User: What surface does this minibinder cover on its target, a PadR family transcriptional regulator from Eubacteriales?

Target: MKFDKNMTSVGTSLLILHLLEKADMYGYQIISELAQRSNHVFEFQEGTLYPVLHSMQKDKYIESYSVKAENGRLRKYYKITDRGIRQLSSKKKEWRIFSSAMESMMGGTV

Starting binder: MSLESIERRLVENADRLFESVGATKEERDRIYRILREAGLLSVKVLKEFMEAFYEILKGKMNEEHRRRLQAMQMYVFSLLVSAFLN

A model of the two together, with the target as the first chain:
Amino acid sequence: MKFDKNMTSVGTSLLILHLLEKADMYGYQIISELAQRSNHVFEFQEGTLYPVLHSMQKDKYIESYSVKAENGRLRKYYKITDRGIRQLSSKKKEWRIFSSAMESMMGGTV
Amino acid sequence: MSLESIERRLVENADRLFESVGATKEERDRIYRILREAGLLSVKVLKEFMEAFYEILKGKMNEEHRRRLQAMQMYVFSLLVSAFLN
Repeated sequence: MKFDKNMTSVGTSLLILHLLEKADMYGYQIISELAQRSNHVFEFQEGTLYPVLHSMQKDKYIESYSVKAENGRLRKYYKITDRGIRQLSSKKKEWRIFSSAMESMMGGTV
Repeated sequence: MSLESIERRLVENADRLFESVGATKEERDRIYRILREAGLLSVKVLKEFMEAFYEILKGKMNEEHRRRLQAMQMYVFSLLVSAFLN
């Protein structure tokens, strides 16, 4: 079973902000957490995730920094900003409104 | 809304659609067991519910039924995201 691509895209930034509020993460870690915690409803490839992260960074909801790993390579971490925290709060409220609308559209029972 | 209330709404709406498409009692009972045996409406349970729901309905629906299915799909998706956030 698959949810529509349009449906999964609606929730994507909300879920990324939620994850980054808990801890800074690098791109592959975000992919892994989305998949594991959603029982694979949200499965992203690097090619589909990084444009979303770029857009969120452009909007200043997140920022990035590099850390030198033990193997000497740089690893790019993402961190939620204060603006991102406010956006997360706003999106959670919108999501509750959306859920209520969907419940109503399923038709109240008589 | 309580978890029992959400479960009841899912079952009620699924049952209406199953009646319209002529789903068998066995098919409907399979879906209801997923919700009742779980005890919690976790992301895993909601995904299992939707997978079984689609499997039963595929090939049985007309366009009117597909609109009701879409509303159910969006509601379950909204619950699934809410479960992820908690």

Expert: It covers a largely hydrophobic patch, including target Met7, Leu15, Trp95, Phe98 and Met102 on helices and Phe3 and Val41 on loops, mostly with its fourth helix. All structures and binding effects here are computed, with no binder made or tested. Each trial is compared with the parent, the best design so far.

User: Binder Met50 touches target Met1 and Phe3, while binder Leu85 meets target Leu14, Leu15, His18 and Lys92. Is Met50Gly/Leu85Glu beneficial, detrimental or neutral?

Expert: Detrimental, by prediction. No reliable pose emerges. Lost methionine packing or a charge beside the target's leucines could be responsible.

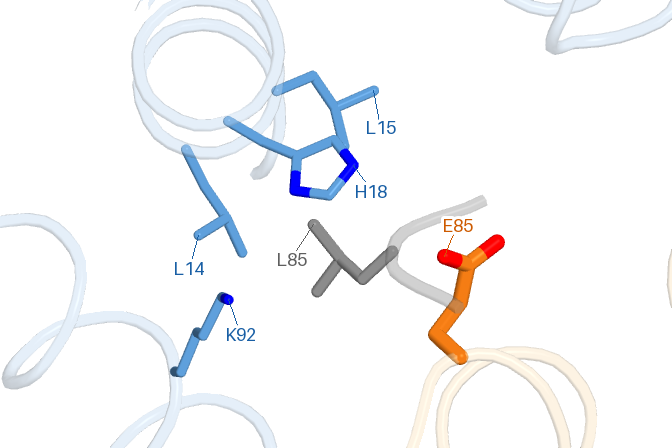
Leu85Glu, overlaid on the parent's pose, near target Leu14, Leu15, His18 and Lys92, with the old side chain gray, the new orange and target residues blue. Only one of the repeated predictions is pictured each time, with dashes for its possible hydrogen bonds; the discussion ignores those that don't recur across predictions.

User: Binder Ile56 has no steady target contact, while Phe84 lies against target Leu15, His18, Leu19, Leu34, Arg37 and Ser38. Characterise the effect of Ile56Ser/Phe84Val.

Expert: Unfavourable: predicted binding suffers. The pose is uncertain, but valine may underfill the ring's pocket, and serine may destabilise the binder's third helix.

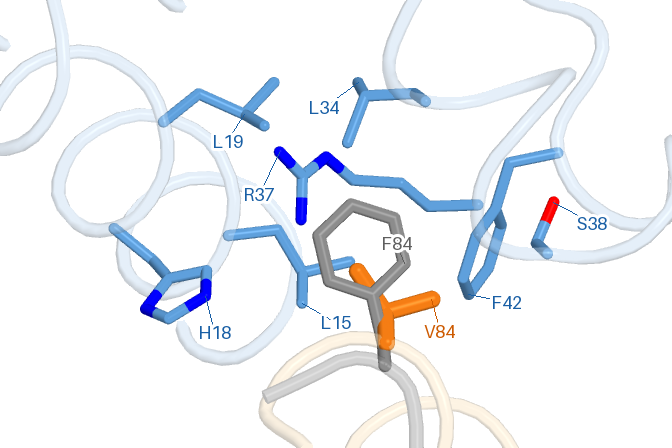
Phe84Val among target Leu15, His18, Leu19 and Leu34.

User: Binder Met74 rests on target Met7, Phe98 and Met102. How does Met74Arg rank against the parent?

Expert: Below it in predicted binding, with no dependable pose. This greasy patch probably accommodates a charge poorly.

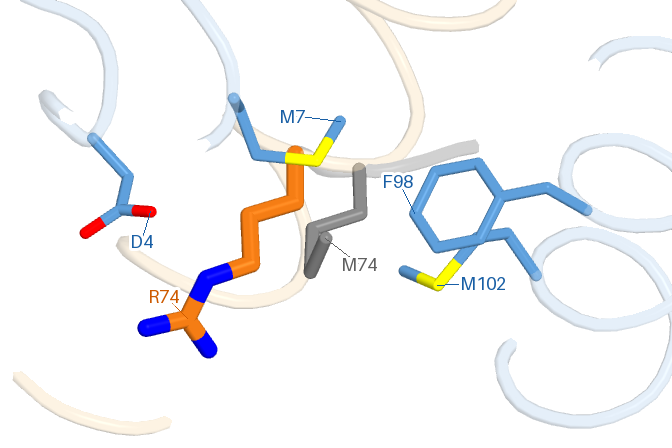
Met74Arg beside target Asp4, Met7, Phe98 and Met102.

User: Binder Tyr75 contacts target Met102, Glu103 and Met106. Would Tyr75Val/Phe84Asp, which also replaces the ring in the leucine-lined pocket, bind any differently?

Expert: Yes, more weakly in the prediction. Its placement is unresolved. Losing two aromatic side chains and burying a carboxylate are both plausible costs.

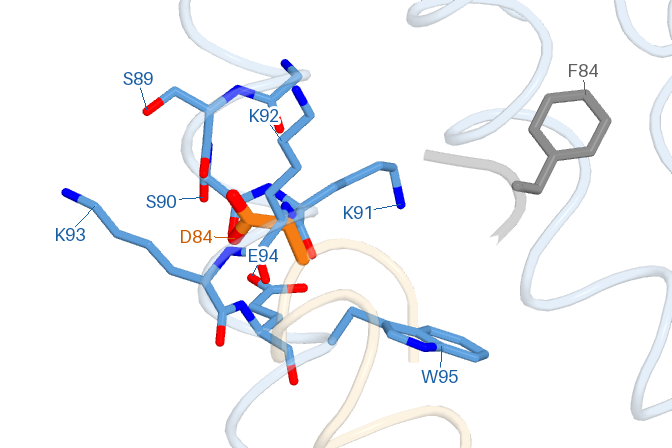
Phe84Asp, overlaid on the parent's pose, with target Leu88 through Trp95.

User: Met50Arg/Leu85Gly returns to the binder residues touching the target's N-terminus and its Leu14 patch. Weaker or stronger?

Expert: Weaker, as modelled, and without a trustworthy pose. Glycine removes packing and may loosen the helix, while arginine may suit target Met1 and Phe3 poorly.

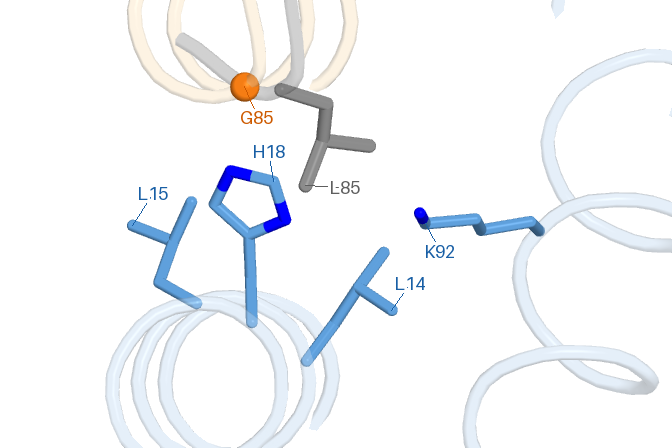
Leu85Gly facing target Leu14, Leu15, His18 and Lys92.

User: Which label fits Met74Thr/Leu85Asn, replacing the binder's contacts around target Phe98 and Leu14: beneficial, detrimental or neutral?

Expert: Detrimental to predicted binding, so the starting design remains the parent. No clear arrangement emerges, but both polar replacements probably cover hydrophobic surface less well.

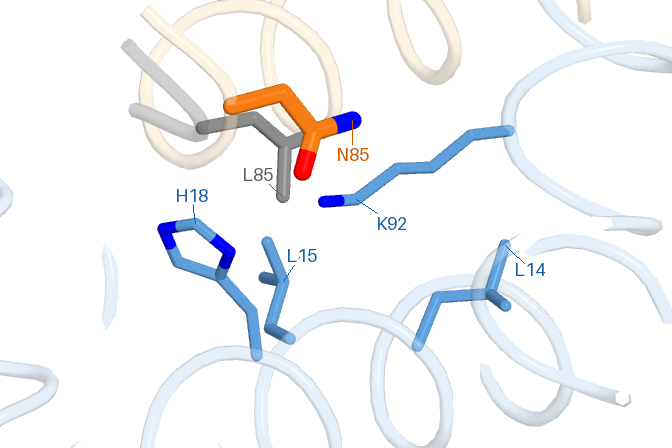
Leu85Asn near target Leu14, Leu15, His18 and Lys92.

User: Binder Gln73, on the fourth helix, touches target Phe3 and Met7. What is the effect of Gln73Tyr?

Expert: Very favourable: predicted binding improves greatly, and this becomes the parent. Tyrosine packs against target Phe3 and hydrogen-bonds to Thr8. The binder shifts, bringing its Leu3 and Ser42 onto target Val41 and bonding its Arg16 to the target Met106 backbone, while giving up some contacts with target Ser38, Asn39 and Glu103. A rigid ring with a polar tip may favour this new seating.

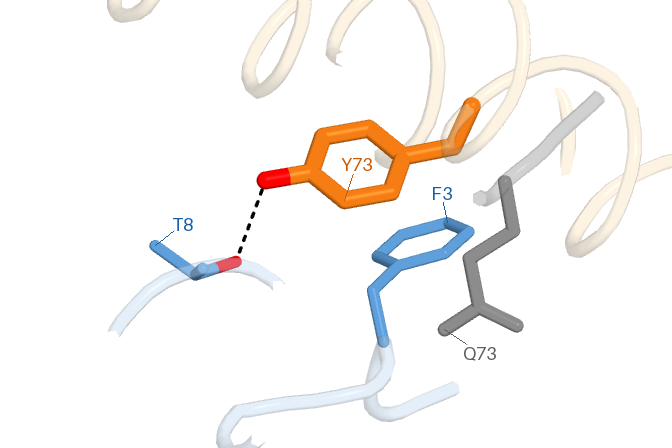
Gln73Tyr with target Phe3 and Thr8, the old binder overlaid on the new pose.

User: Binder Val81 now touches target Phe42 and Trp95, and binder Leu85 touches target Leu14, His18 and Lys92. Where does Val81Ile/Leu85Phe rank?

Expert: Below the parent, by prediction. Isoleucine adds contacts with target Gly11 and Leu15, and phenylalanine keeps leucine's partners. The contacts alone don't explain the decline, though crowding is possible.

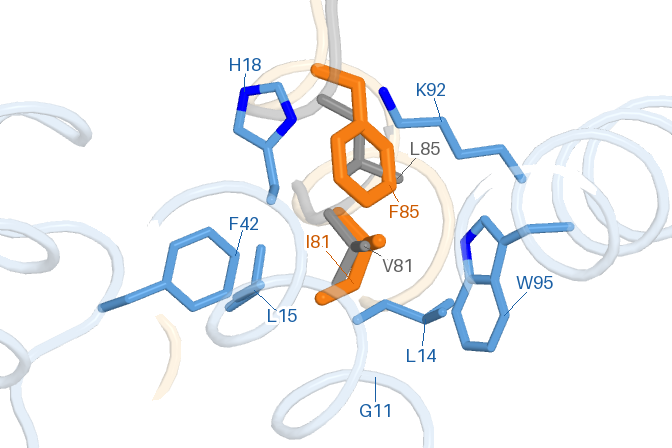
Val81Ile/Leu85Phe among target Leu14, Leu15, His18, Phe42 and Trp95.

User: Binder Leu40, in a loop, grazes target Asn39, and binder Phe77 sits on target Thr8, Gly11 and Trp95. Would Leu40Gln/Phe77Tyr bind differently?

Expert: Yes, it is predicted to bind more strongly, and both mutations carry forward. Glutamine hydrogen-bonds to the backbone of target Asn39. Tyrosine keeps the ring's contacts, adds target Met7 and bonds to the Thr8 backbone. Either new bond could contribute.

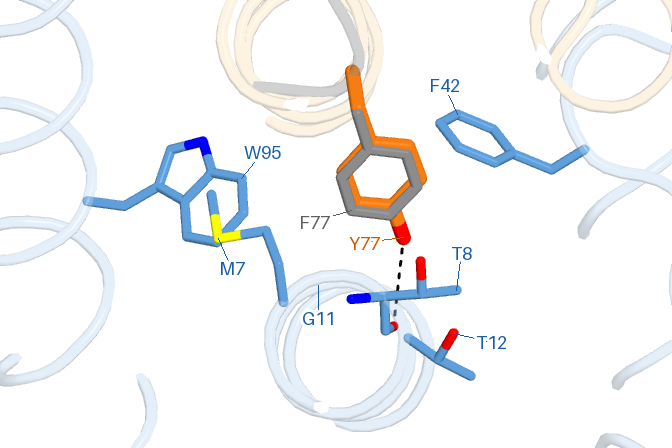
Phe77Tyr beside target Met7, Thr8, Gly11 and Trp95.

User: Binder Leu41 brushes target Val41. Binder Ser78 nestles against target Trp95 and Phe98, hydrogen-bonding to Ser99 and, through its backbone, to Trp95. Weaker or stronger with Leu41His/Ser78Asp?

Expert: Much weaker, as computed, with no convincing pose. Burying aspartate against aromatic rings is a likely cost, although histidine's share is unknown.

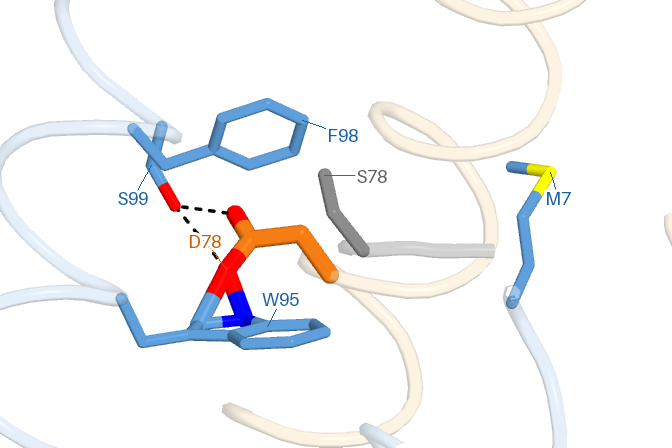
Ser78Asp near target Met7, Trp95, Phe98 and Ser99.

User: Binder Ser82 hydrogen-bonds to target Trp95. Is Ser82Met beneficial, detrimental or neutral?

Expert: Neutral in the prediction, so the parent stays. Methionine lies against target Trp95 and Arg96, but the serine's bond disappears, as does the one from binder Ser78's backbone. Added packing may roughly offset the lost bonds.

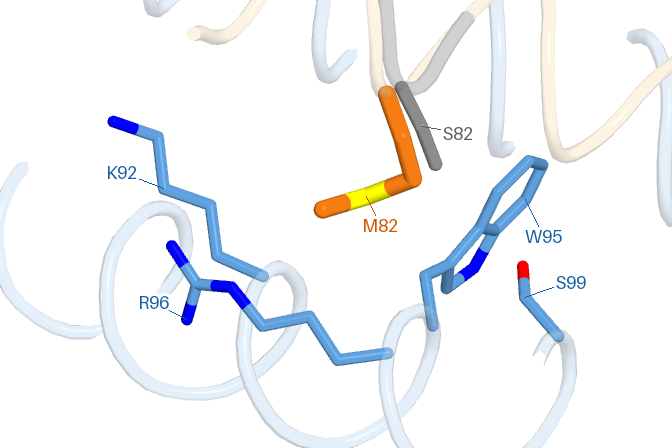
Ser82Met beside target Lys92, Trp95, Arg96 and Ser99.

User: Characterise Leu41Ala/Ser78Thr, at the binder positions that skim target Val41 and bond to target Ser99.

Expert: Very unfavourable: modelled binding drops sharply. Alanine still skims target Val41. Threonine touches target Trp95, Phe98 and Ser99 but lacks the Ser99 bond, and binder Met74 loses target Phe98. Even one extra methyl may be too much here, though neither mutation is isolated.

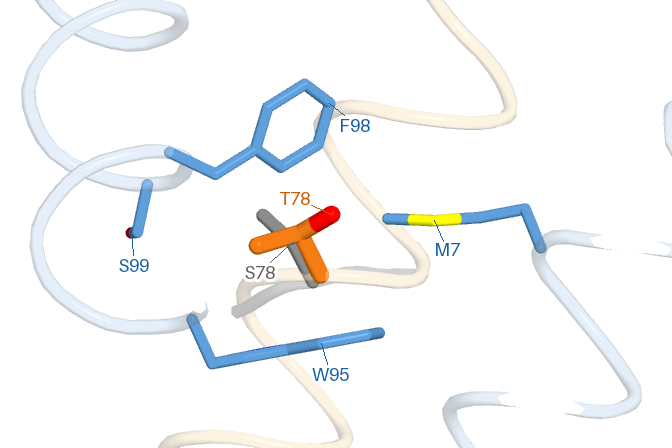
Ser78Thr near target Met7, Trp95, Phe98 and Ser99.

User: Binder Val43, on the third helix, touches target Val41 and Phe42 and shares a backbone hydrogen bond with the former. How does Val43Glu/Ser82Met rank, again replacing the serine bonded to target Trp95?

Expert: Above the parent in predicted binding, so it takes over. Glutamate keeps the backbone bond and the Phe42 contact, and methionine covers target Trp95 and Arg96. Binder Leu85 gains a backbone bond to target Lys92, while binder Tyr73 trades its bond to target Thr8 for packing. Since Ser82Met alone is neutral, Val43Glu appears to matter, by itself or with methionine, though its own contacts don't show why.

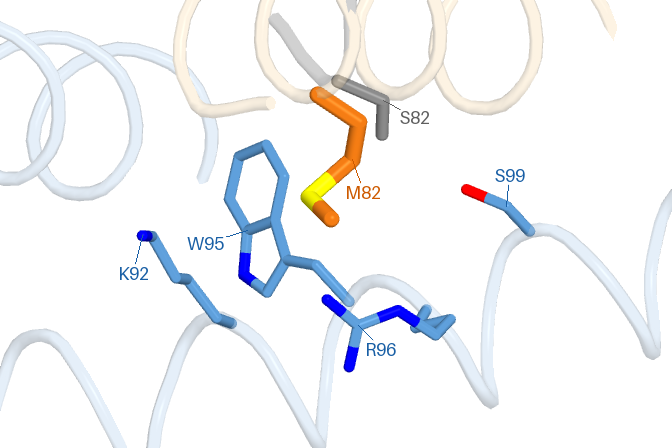
Ser82Met in the double variant, with target Lys92, Trp95 and Arg96.

User: Binder Gln70 touches target Phe3, and binder Val81 meets target Phe42 and Trp95. Would Gln70Tyr/Val81Tyr bind any differently?

Expert: Yes, far more weakly, by prediction. Binder Tyr70 keeps target Phe3, and binder Tyr81 additionally reaches target Gly11 and Leu15. However, binder Tyr73 and Tyr77 lose packing against target Thr8, suggesting that bulk at position 81 displaces its neighbours.

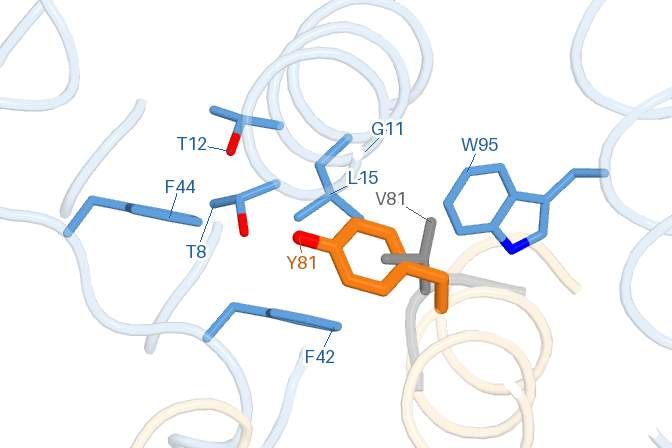
Val81Tyr among target Gly11, Leu15, Phe42 and Trp95.

User: Binder Asn13, on the first helix, touches target Met106, and binder Gln70 lies on target Phe3. Weaker or stronger with Asn13Phe/Gln70Asp?

Expert: Neither: predicted binding is about the same, and the parent stays. Phenylalanine keeps target Met106, while aspartate only grazes target Lys2 and Phe3. These positions may be tolerant, or the effects may cancel.

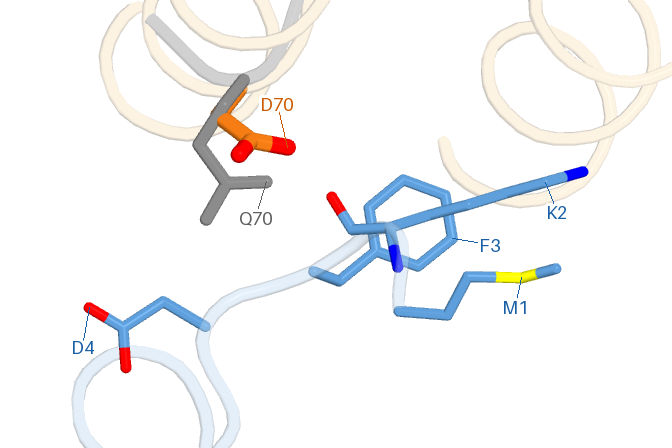
Gln70Asp beside target Met1, Lys2, Phe3 and Asp4.

User: Binder Leu69 covers target Met1 and Phe3, and binder Tyr77 engages target Met7, Thr8, Gly11 and Trp95. Is Leu69Ala/Tyr77Ile beneficial, detrimental or neutral?

Expert: Severely detrimental, as modelled. Alanine makes no steady contact, and isoleucine scarcely reaches target Trp95, with no bond to Thr8. Both shorter side chains probably leave gaps.

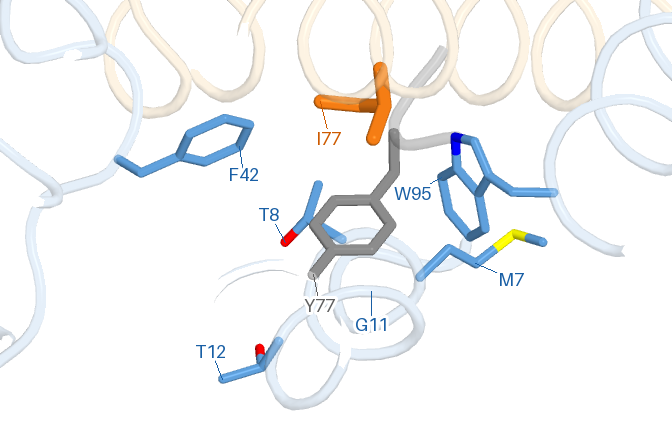
Tyr77Ile near target Met7, Thr8, Gly11 and Trp95.

User: Which design is best overall?

Expert: The one carrying Leu40Gln/Val43Glu/Gln73Tyr/Phe77Tyr/Ser82Met, predicted to bind far better than the start: MSLESIERRLVENADRLFESVGATKEERDRIYRILREAGQLSEKVLKEFMEAFYEILKGKMNEEHRRRLQAMYMYVYSLLVMAFLN

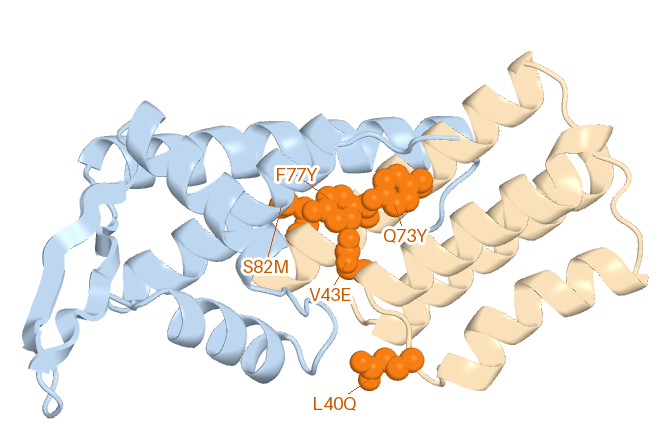
The whole final complex, target pale blue and binder pale orange, with side chains that differ from the start as orange spheres.

User: What does this target want from a binder?

Expert: The predictions favour a closely fitted, mostly hydrophobic fourth helix. On the binder, that means tyrosines at 73 and 77 near target Thr8, with the clearest evidence for 73, and Met74 and Tyr75 around target Met102. Binder Phe84 and Leu85 cover the target's leucines, while the small binder residues Ser78 and Val81 fit beside target Trp95. Binder Gln40 and Glu43 hydrogen-bond to a target loop's backbone, and position 82 accepts serine or methionine.

The predictions disfavour arginine at binder position 74. Judging from paired mutations, they also disfavour acidic residues at 78, 84 and 85, extra bulk at 78 and 81, and trimming the large side chains that cover the hydrophobic patch.